The binder covered a patch of helices, strands and loops on a GAF domain-containing protein from Actinomycetota. This surface mixed acidic and basic side chains with polar amides and several aliphatic residues.

Target sequence: MKLCKEIEPQIAELLESMAQSLGTDAAGFAVVNGDESIGYCALYNIADHMGKLSVSKGIDVLGMVLATQKTTVIDNYESFPKAISAWIQVGARSVASAPVLVNGNLVGAMTALSIDKKRNFSQADVETIEAFAGRAASLLEVAMSRQT

Starting antibody Fv: VH: QVQLQQSDAELVKPGASVKISCKASGYIFTARSMHWVKQKPEQGLEWIGYIRPLNGEIKYNEKFKGKATLTADKSSSTAYMQLNSLTSEDSAVYFCKMGAIHYWGQGTTLTVSS VL: DIVMTQSQKFMSTSLGNRVSVTCKASQNIEKDLAWFQQKPGQSPKTLIYSASIRNSGVPDRFTGSGSGTDFTLTINNVQSEDLAEYFCQQTEDDPYTFGGGTKLEIK

Co-folded model of the target and the binder:
Amino acid sequence: MKLCKEIEPQIAELLESMAQSLGTDAAGFAVVNGDESIGYCALYNIADHMGKLSVSKGIDVLGMVLATQKTTVIDNYESFPKAISAWIQVGARSVASAPVLVNGNLVGAMTALSIDKKRNFSQADVETIEAFAGRAASLLEVAMSRQT
Amino acid sequence: QVQLQQSDAELVKPGASVKISCKASGYIFTARSMHWVKQKPEQGLEWIGYIRPLNGEIKYNEKFKGKATLTADKSSSTAYMQLNSLTSEDSAVYFCKMGAIHYWGQGTTLTVSS
Amino acid sequence: DIVMTQSQKFMSTSLGNRVSVTCKASQNIEKDLAWFQQKPGQSPKTLIYSASIRNSGVPDRFTGSGSGTDFTLTINNVQSEDLAEYFCQQTEDDPYTFGGGTKLEIK
């Protein structure tokens, strides 16, 4: 399904806006593949090849969101046992990812990344990421309804 | 295939200024911070500061505030460090370095000679 | 500022031996430590990052260990090309400070 491509300009704007609001270097929008895996389909300020990676439950910040359907914050990505070395190689130091839910169903995640510098994500930062995840959910809900 | 190509060695007089360049290739320039490091023989390595090309954020080691000025040009993928009011204590090899972990430029030797 | 201390400025060894270079942080830096090798006339080369992860192309005789405040770079089976100066750097918080260096020599 090409839902990500259908809303790509709107998602790209959301990712840049989220990164600017948080003062982070990078951001990503991920979509689920059933309940088995999750991977980025849109990235802000990250090489495109990172969008080819999919992860299963419990792997990376995305796999944690897939497994728990809860916002996950990783203050030190390099010390995170389930980190992916490719993300460490591109400089990910701190990450926060919020679930994108449509009618209570997990359809994706919105991720903010701090590159080359650790930071803490405050409760206010988490609320901001979750608000952007809600806006992404609204875009997906409209796009999904058009496909029925 | 990350490469950081620094400008050539400089020989300058005390009181002058110099601008050292670091041209980056093989990665998205705005996606990583660019760091600068000073090395004198017998004194080891000193971190000067970084610039984040995406938004222009700069952090200096307090020892180098006023001495160093960091800039970046996104269109040419080039970071710059200007050193002001040069003295013999500024004679060193200066490196640019991508991010915290991986790639160093080849170094630029600065000689300040009266 | 986080002070990084390499208490051994010089170490001497013989080919094939095992050596350990130590680095101590003035406060907890978790695993936010890198090790660099610098040979005369060359740029530093990253050996280890995240305290224990070998950089691409680094021989497995180089290992890093430790967390918190005490860190060790171990070189097994020392080779002639390992004659260099070794630096640690913390990557926990700016200013991102270096240790003073340890020069490895062969008797």

All structures and outcomes were computed, and none was tested by experiment. Residues are numbered sequentially along each chain, not by an antibody scheme. Binder residues carry the prefix VH or VL, and numbered residues without one belong to the target.

## Design 1: VL position 96

VL Tyr96→Ile, in CDR-L3, gave what was predicted to be a worse binder than the starting Fv, which remained the current lead. The tyrosine had only grazed Asp116 and Lys117, and the isoleucine made no stable target contact. The VL Asp94 salt bridge with Lys117 and the VL Thr91 backbone hydrogen bond to Arg93 also disappeared, suggesting that the ring had helped position its loop.

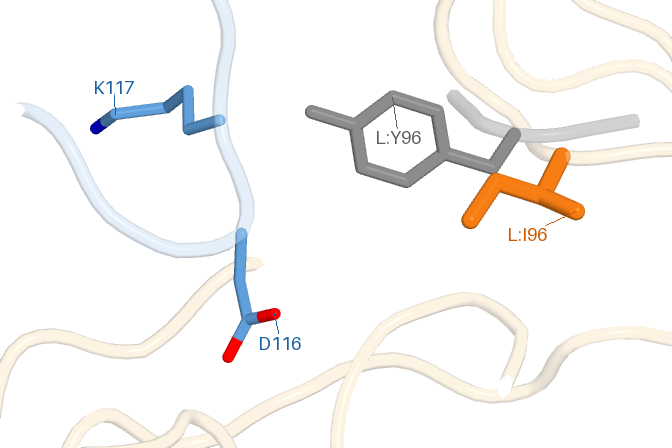
VL Tyr96→Ile near Asp116 and Lys117, with the old side chain in gray, the new one in orange and target residues in blue. Each close-up shows one of several predicted models, with close polar atoms joined by dashes; the description keeps to bonds found in a majority of the models.

## Design 2: VL position 50

Relative to the current lead, VL Ser50→Leu made the predicted interaction much weaker. The CDR-L2 serine had hydrogen-bonded to Glu78, whereas leucine could only rest against it, offering the carboxylate no donor. VH Arg32 also lost its contacts with Gln89 and Val90, and VH Ser33 its backbone bond to Asp116, so the added bulk may have shifted the Fv.

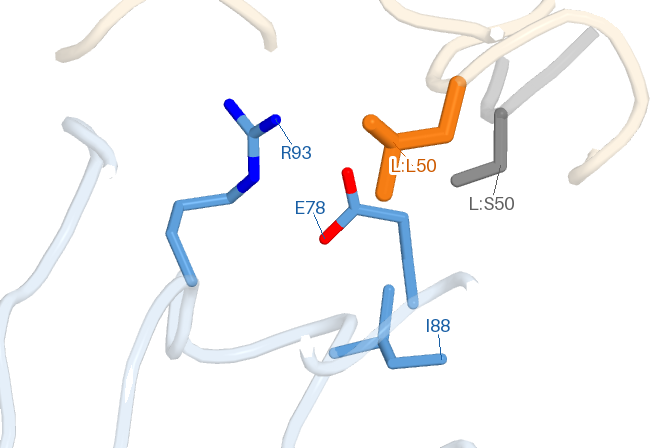
VL Ser50→Leu with Glu78, Ile88 and Arg93.

## Design 3: VH position 54

VH Leu54→His was modelled to bind about as well as the current lead and was not adopted. The CDR-H2 leucine had lain against Asp25 and Asn45; histidine gave up Asn45 but kept Asp25 and hydrogen-bonded to it. Extra packing by VH Arg52 and VL Asp32 came with loss of the VL Tyr49 bond to Gln89, and these changes apparently balanced.

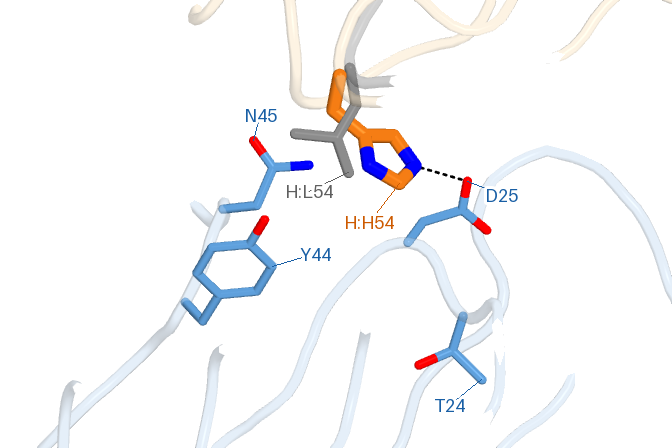
VH Leu54→His with Thr24, Asp25, Tyr44 and Asn45.

## Design 4: VH position 33

With VH Ser33→Glu present, the binder's hold was expected to loosen greatly. The CDR-H1 serine had hydrogen-bonded to Asp116 through both backbone and side chain. The variant could not be placed reliably on the target, plausibly because a carboxylate here would repel Asp116.

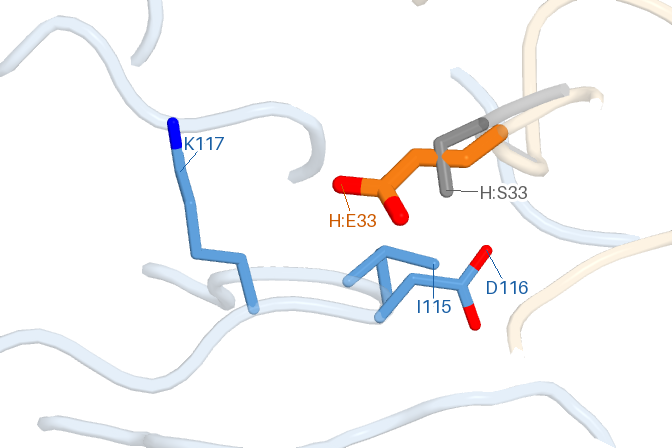
VH Ser33→Glu beside Ile115, Asp116 and Lys117.

## Design 5: VH position 52

Given VH Arg52→Gly, the design was expected to fall far short of the current lead. The CDR-H2 arginine had formed a salt bridge with Asp25 and a hydrogen bond to the Ile115 backbone. Glycine has no side chain to supply either, which probably explained why no dependable binding mode emerged.

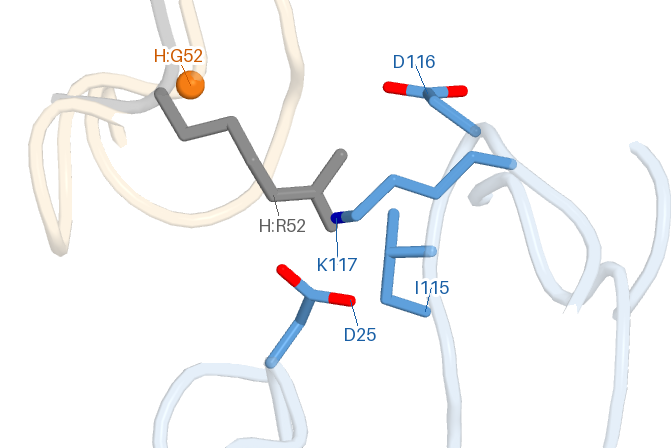
VH Arg52→Gly with Asp25, Ile115, Asp116 and Lys117.

## Design 6: VH positions 32 and 100

Swapped into the current lead, VH Arg32→Gln and VH Ala100→Leu severely impaired predicted binding. The CDR-H1 arginine had paired with Asp116, packed against Val90 and hydrogen-bonded to the Gln89 backbone, while the CDR-H3 alanine had just reached Asp116. The variant's orientation was uncertain. Lost charge, crowding near Asp116, or both could have been responsible.

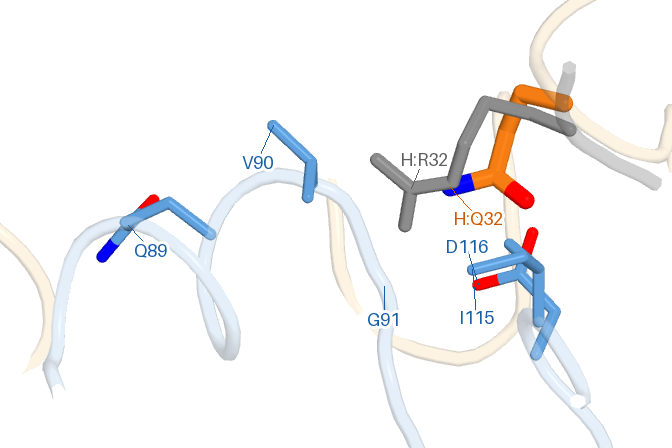
VH Arg32→Gln, overlaid on the earlier pose, with Gln89, Val90 and Asp116.

## Design 7: VH position 32

The charge-preserving substitution VH Arg32→Lys gave a far worse binder by prediction, with no well-defined complex. Positive charge alone thus seemed insufficient. Arginine's broad guanidinium group can engage Asp116 and the Gln89 backbone together, which lysine's single amine probably could not.

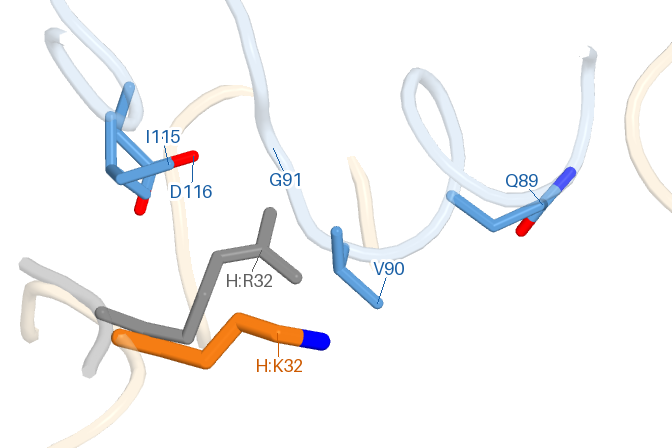
VH Arg32→Lys, overlaid on the earlier pose, with Gln89, Val90 and Asp116.

## Design 8: VH positions 54 and 99

Compared with the current lead, VH Leu54→Phe plus VH Gly99→Ile greatly weakened the computed interaction. The leucine had contacted Asp25 and Asn45, and the CDR-H3 glycine had brushed Asp116. Both replacements added bulk, but their effects could not be separated, and the variant's placement was too uncertain to interpret.

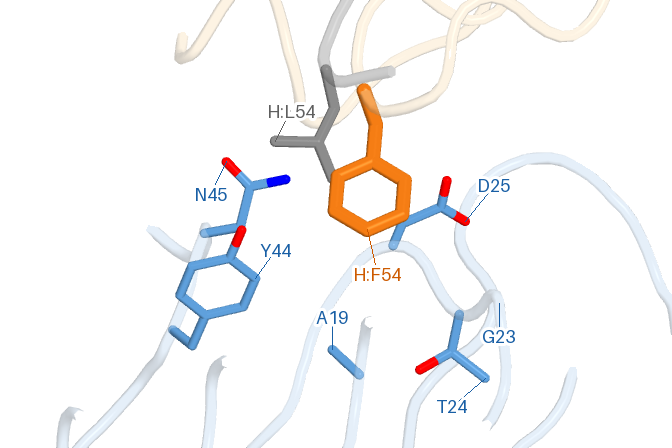
VH Leu54→Phe near Thr24, Asp25, Tyr44 and Asn45.

## Design 9: VH position 28

Versus the current lead, VH Ile28→Leu was predicted to bind better, and it was carried forward. This CDR-H1 side chain moved its packing from Ile46 and Ala47 to Asn45 and Ile46. The two isomers differ in where they branch, so the gain probably reflected a closer fit to this target loop.

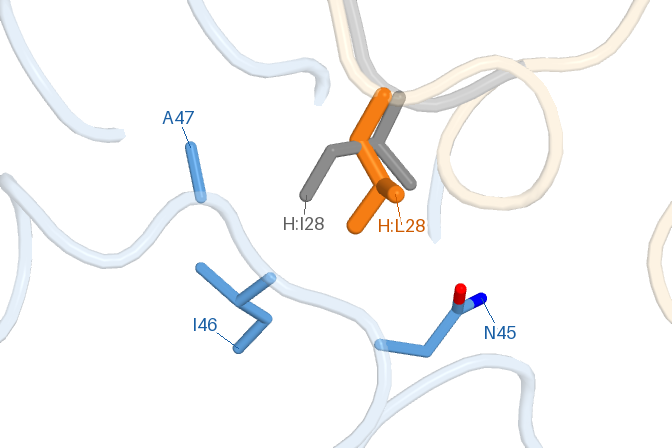
VH Ile28→Leu beside Asn45, Ile46 and Ala47.

## Design 10: VH position 54 and VL position 50

With VH Leu54→Ile and VL Ser50→Glu in place, the modelled hold on the target loosened. The isoleucine kept contact with Asn45 but not Asp25. The glutamate replaced a hydrogen bond to Glu78 with a nearby like charge, and the bonds from VL Asp32 to Asn76 and VL Thr91 to Arg93 were lost. Repulsion was a plausible cause, although neither substitution was tested alone.

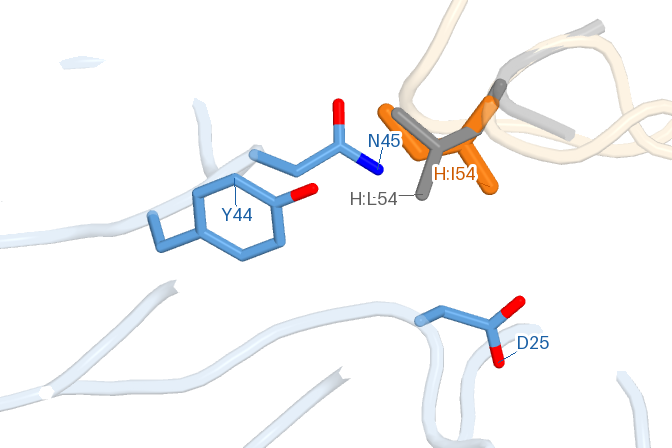
VH Leu54→Ile with Asp25, Tyr44 and Asn45.

## Design 11: VH positions 28 and 54

Carrying VH Leu28→Ile and VH Leu54→Tyr, the design was expected to trail the current lead by a wide margin. The reversion restored the earlier packing on Ile46 and Ala47. The tyrosine stayed against Asp25 and hydrogen-bonded to the Thr24 backbone, but left Asn45. Undoing design 9 presumably accounted for part of the decline, and the larger ring may have added to it.

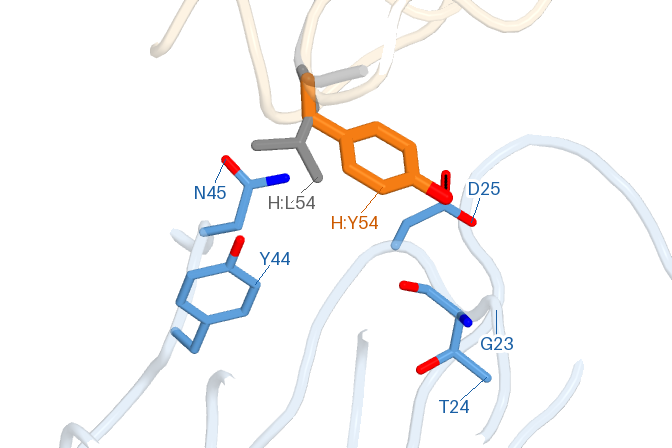
VH Leu54→Tyr with Thr24, Asp25, Tyr44 and Asn45.

## Design 12: VH position 52 and VL position 31

Introduced into the current lead, VH Arg52→Glu and VL Lys31→Ile sharply reduced predicted binding. No trustworthy arrangement of the complex was found. The CDR-L1 lysine had made only marginal contact with Ser79, whereas the arginine had paired with Asp25. Charge reversal beside that aspartate was the likelier cause, consistent with design 5, but was not isolated.

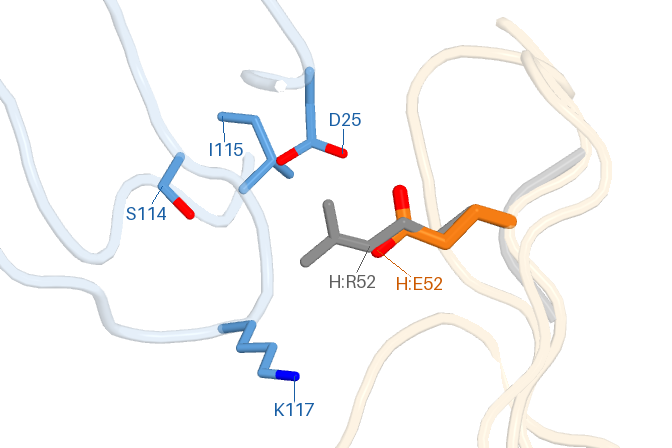
VH Arg52→Glu, overlaid on the earlier pose, with Asp25, Ile115 and Lys117.

## Design 13: VH position 101

In CDR-H3, VH Ile101→His yielded a better predicted binder, which became the current lead. The isoleucine had made no lasting target contact, whereas histidine lay against Glu78 and hydrogen-bonded to it. Neighbouring VH His102 gained a bond to the Ile88 backbone and contact with Gln89, and VH Ser33 packed against Asp116, although VH Leu54 left Asp25. A polar ring able to donate to the carboxylate appeared to draw this loop into the interface.

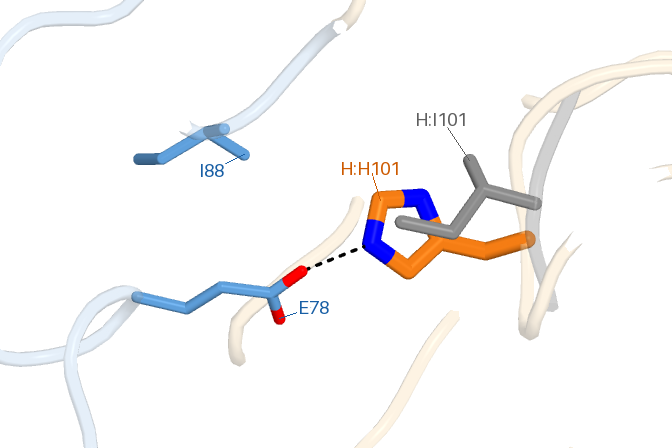
VH Ile101→His with Glu78 and Ile88.

## Design 14: VL position 30

Relative to the current lead, VL Glu30→Leu made the computed interaction far weaker. The CDR-L1 glutamate had hydrogen-bonded to Asn76 and formed a salt bridge with Lys118, which leucine scarcely reached. The bonds from VL Asp32 to Asn76 and VL Thr91 to Arg93 went too, suggesting that the acid had supported a wider polar network. Gains elsewhere, including a VH Glu57 salt bridge with Lys117, did not compensate.

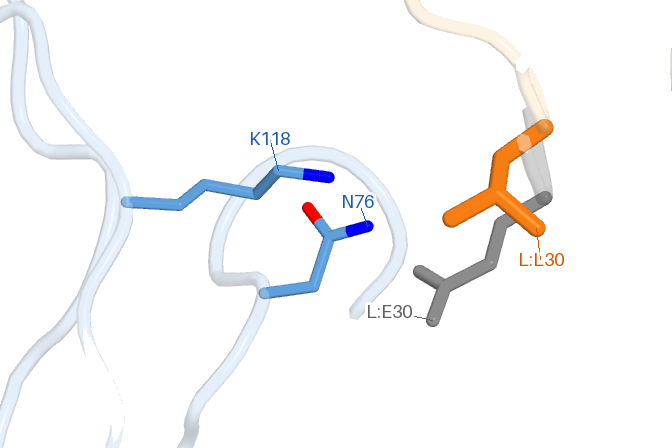
VL Glu30→Leu with Asn76 and Lys118.

## Design 15: VL position 94

VL Asp94→Ser was predicted to bind worse than the current lead. The CDR-L3 aspartate had formed a salt bridge with Lys117, while neutral serine held no consistent contact. VH Glu57 took up that lysine, but VH Ser33, VH His101 and VH His102 each lost an interaction, so the cost may have been partly indirect.

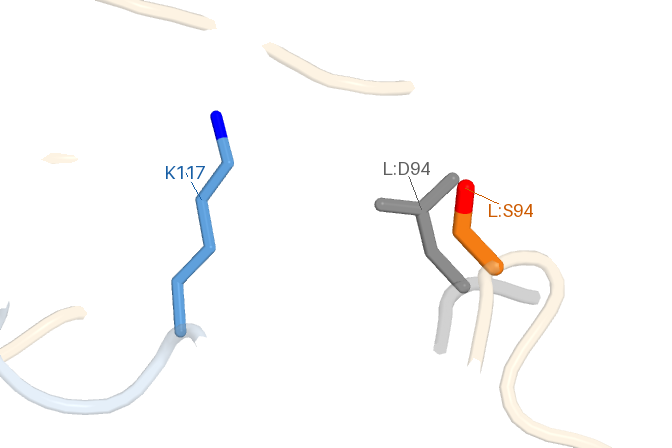
VL Asp94→Ser near Lys117.

## Design 16: VH positions 31 and 33

With both VH Ala31→Ser and VH Ser33→Leu present, the binder's hold was expected to tighten, and the pair joined the current lead. VH Ser31 contacted Asn45 as alanine had. VH Leu33 lacked the side-chain hydrogen bond to Asp116 but kept the backbone bond and packing, suggesting that design 4 had suffered from charge more than size.

Elsewhere, VH Arg52 gained packing against Asp25, and VH Glu57 paired with Lys117 while approaching the like-charged Asp25. VH Thr30 lost its backbone bond to Asn45. Neither substitution could be credited alone.

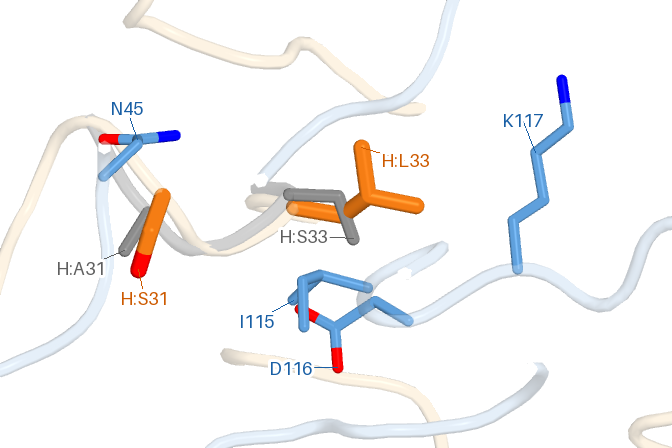
VH Ala31→Ser and VH Ser33→Leu with Asn45, Ile115, Asp116 and Lys117.

## Design 17: VH positions 28 and 52

Given VH Leu28→Val and VH Arg52→Phe, predicted binding fell far below that of the current lead. The shorter valine touched Ala47 instead of Asn45 and Ile46. Phenylalanine still lay against Asp25 but formed neither the salt bridge nor the bond to the Ile115 backbone. The result agreed with the other replacements of this arginine, though valine may also have contributed.

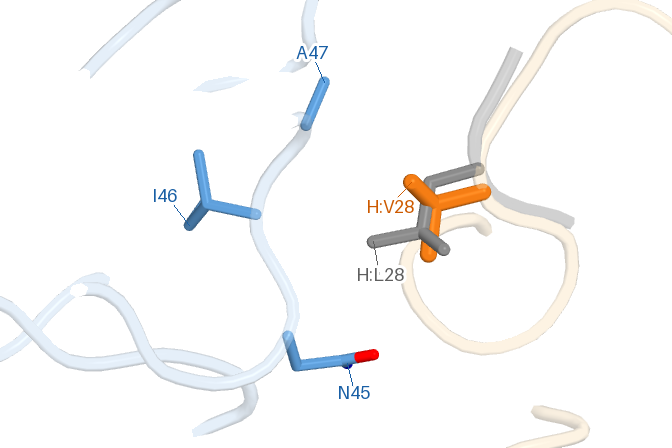
VH Leu28→Val beside Asn45, Ile46 and Ala47.

## What the predictions favored

Design 16 was the best overall, combining VH Ile28→Leu, VH Ala31→Ser, VH Ser33→Leu and VH Ile101→His. It was predicted to bind far better than the starting Fv, through a confidently modelled interface.

Final sequence: VH: QVQLQQSDAELVKPGASVKISCKASGYLFTSRLMHWVKQKPEQGLEWIGYIRPLNGEIKYNEKFKGKATLTADKSSSTAYMQLNSLTSEDSAVYFCKMGAHHYWGQGTTLTVSS VL: DIVMTQSQKFMSTSLGNRVSVTCKASQNIEKDLAWFQQKPGQSPKTLIYSASIRNSGVPDRFTGSGSGTDFTLTINNVQSEDLAEYFCQQTEDDPYTFGGGTKLEIK

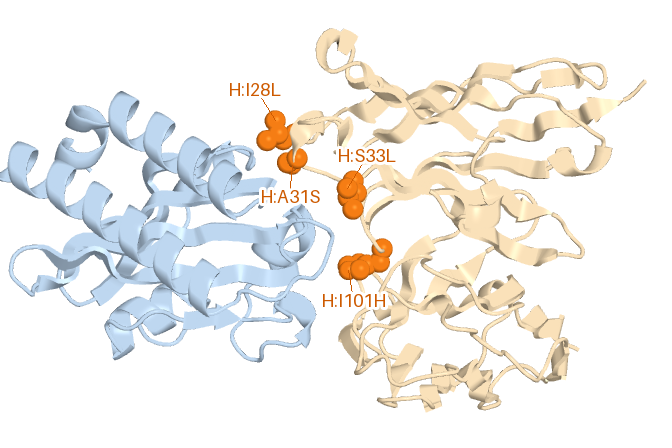
The final complex, with the target in pale blue, the binder in pale orange and side chains that differ from the start as orange spheres.

The predictions favored a binder that answered both kinds of charge on this surface. Arginines at VH 32 and VH 52 engaged Asp116 and Asp25 along with nearby backbone, and every design lacking either fared far worse. Acids at VL 30, VL 32 and VL 92 met Lys118, with VL Asp32 also pairing with Arg93. Aspartate was preferred to serine at VL 94, although VH Glu57 held the salt bridge to Lys117 in the final complex. Glu78 was best served by hydrogen-bond donors, namely serine at VL 50 and histidine at VH 101.

For packing, the predictions favored leucine at VH 28 and accepted leucine at VH 33 alongside serine at VH 31. VH 54 tolerated leucine or histidine, and VL 96 did better with tyrosine than isoleucine. They argued against placing acids beside Asp25, Glu78 or Asp116, and against nonpolar replacements at VL 30 or VL 50. Bulky residues at VH 99 and VH 100 remained suspect, having appeared only in unfavorable pairs.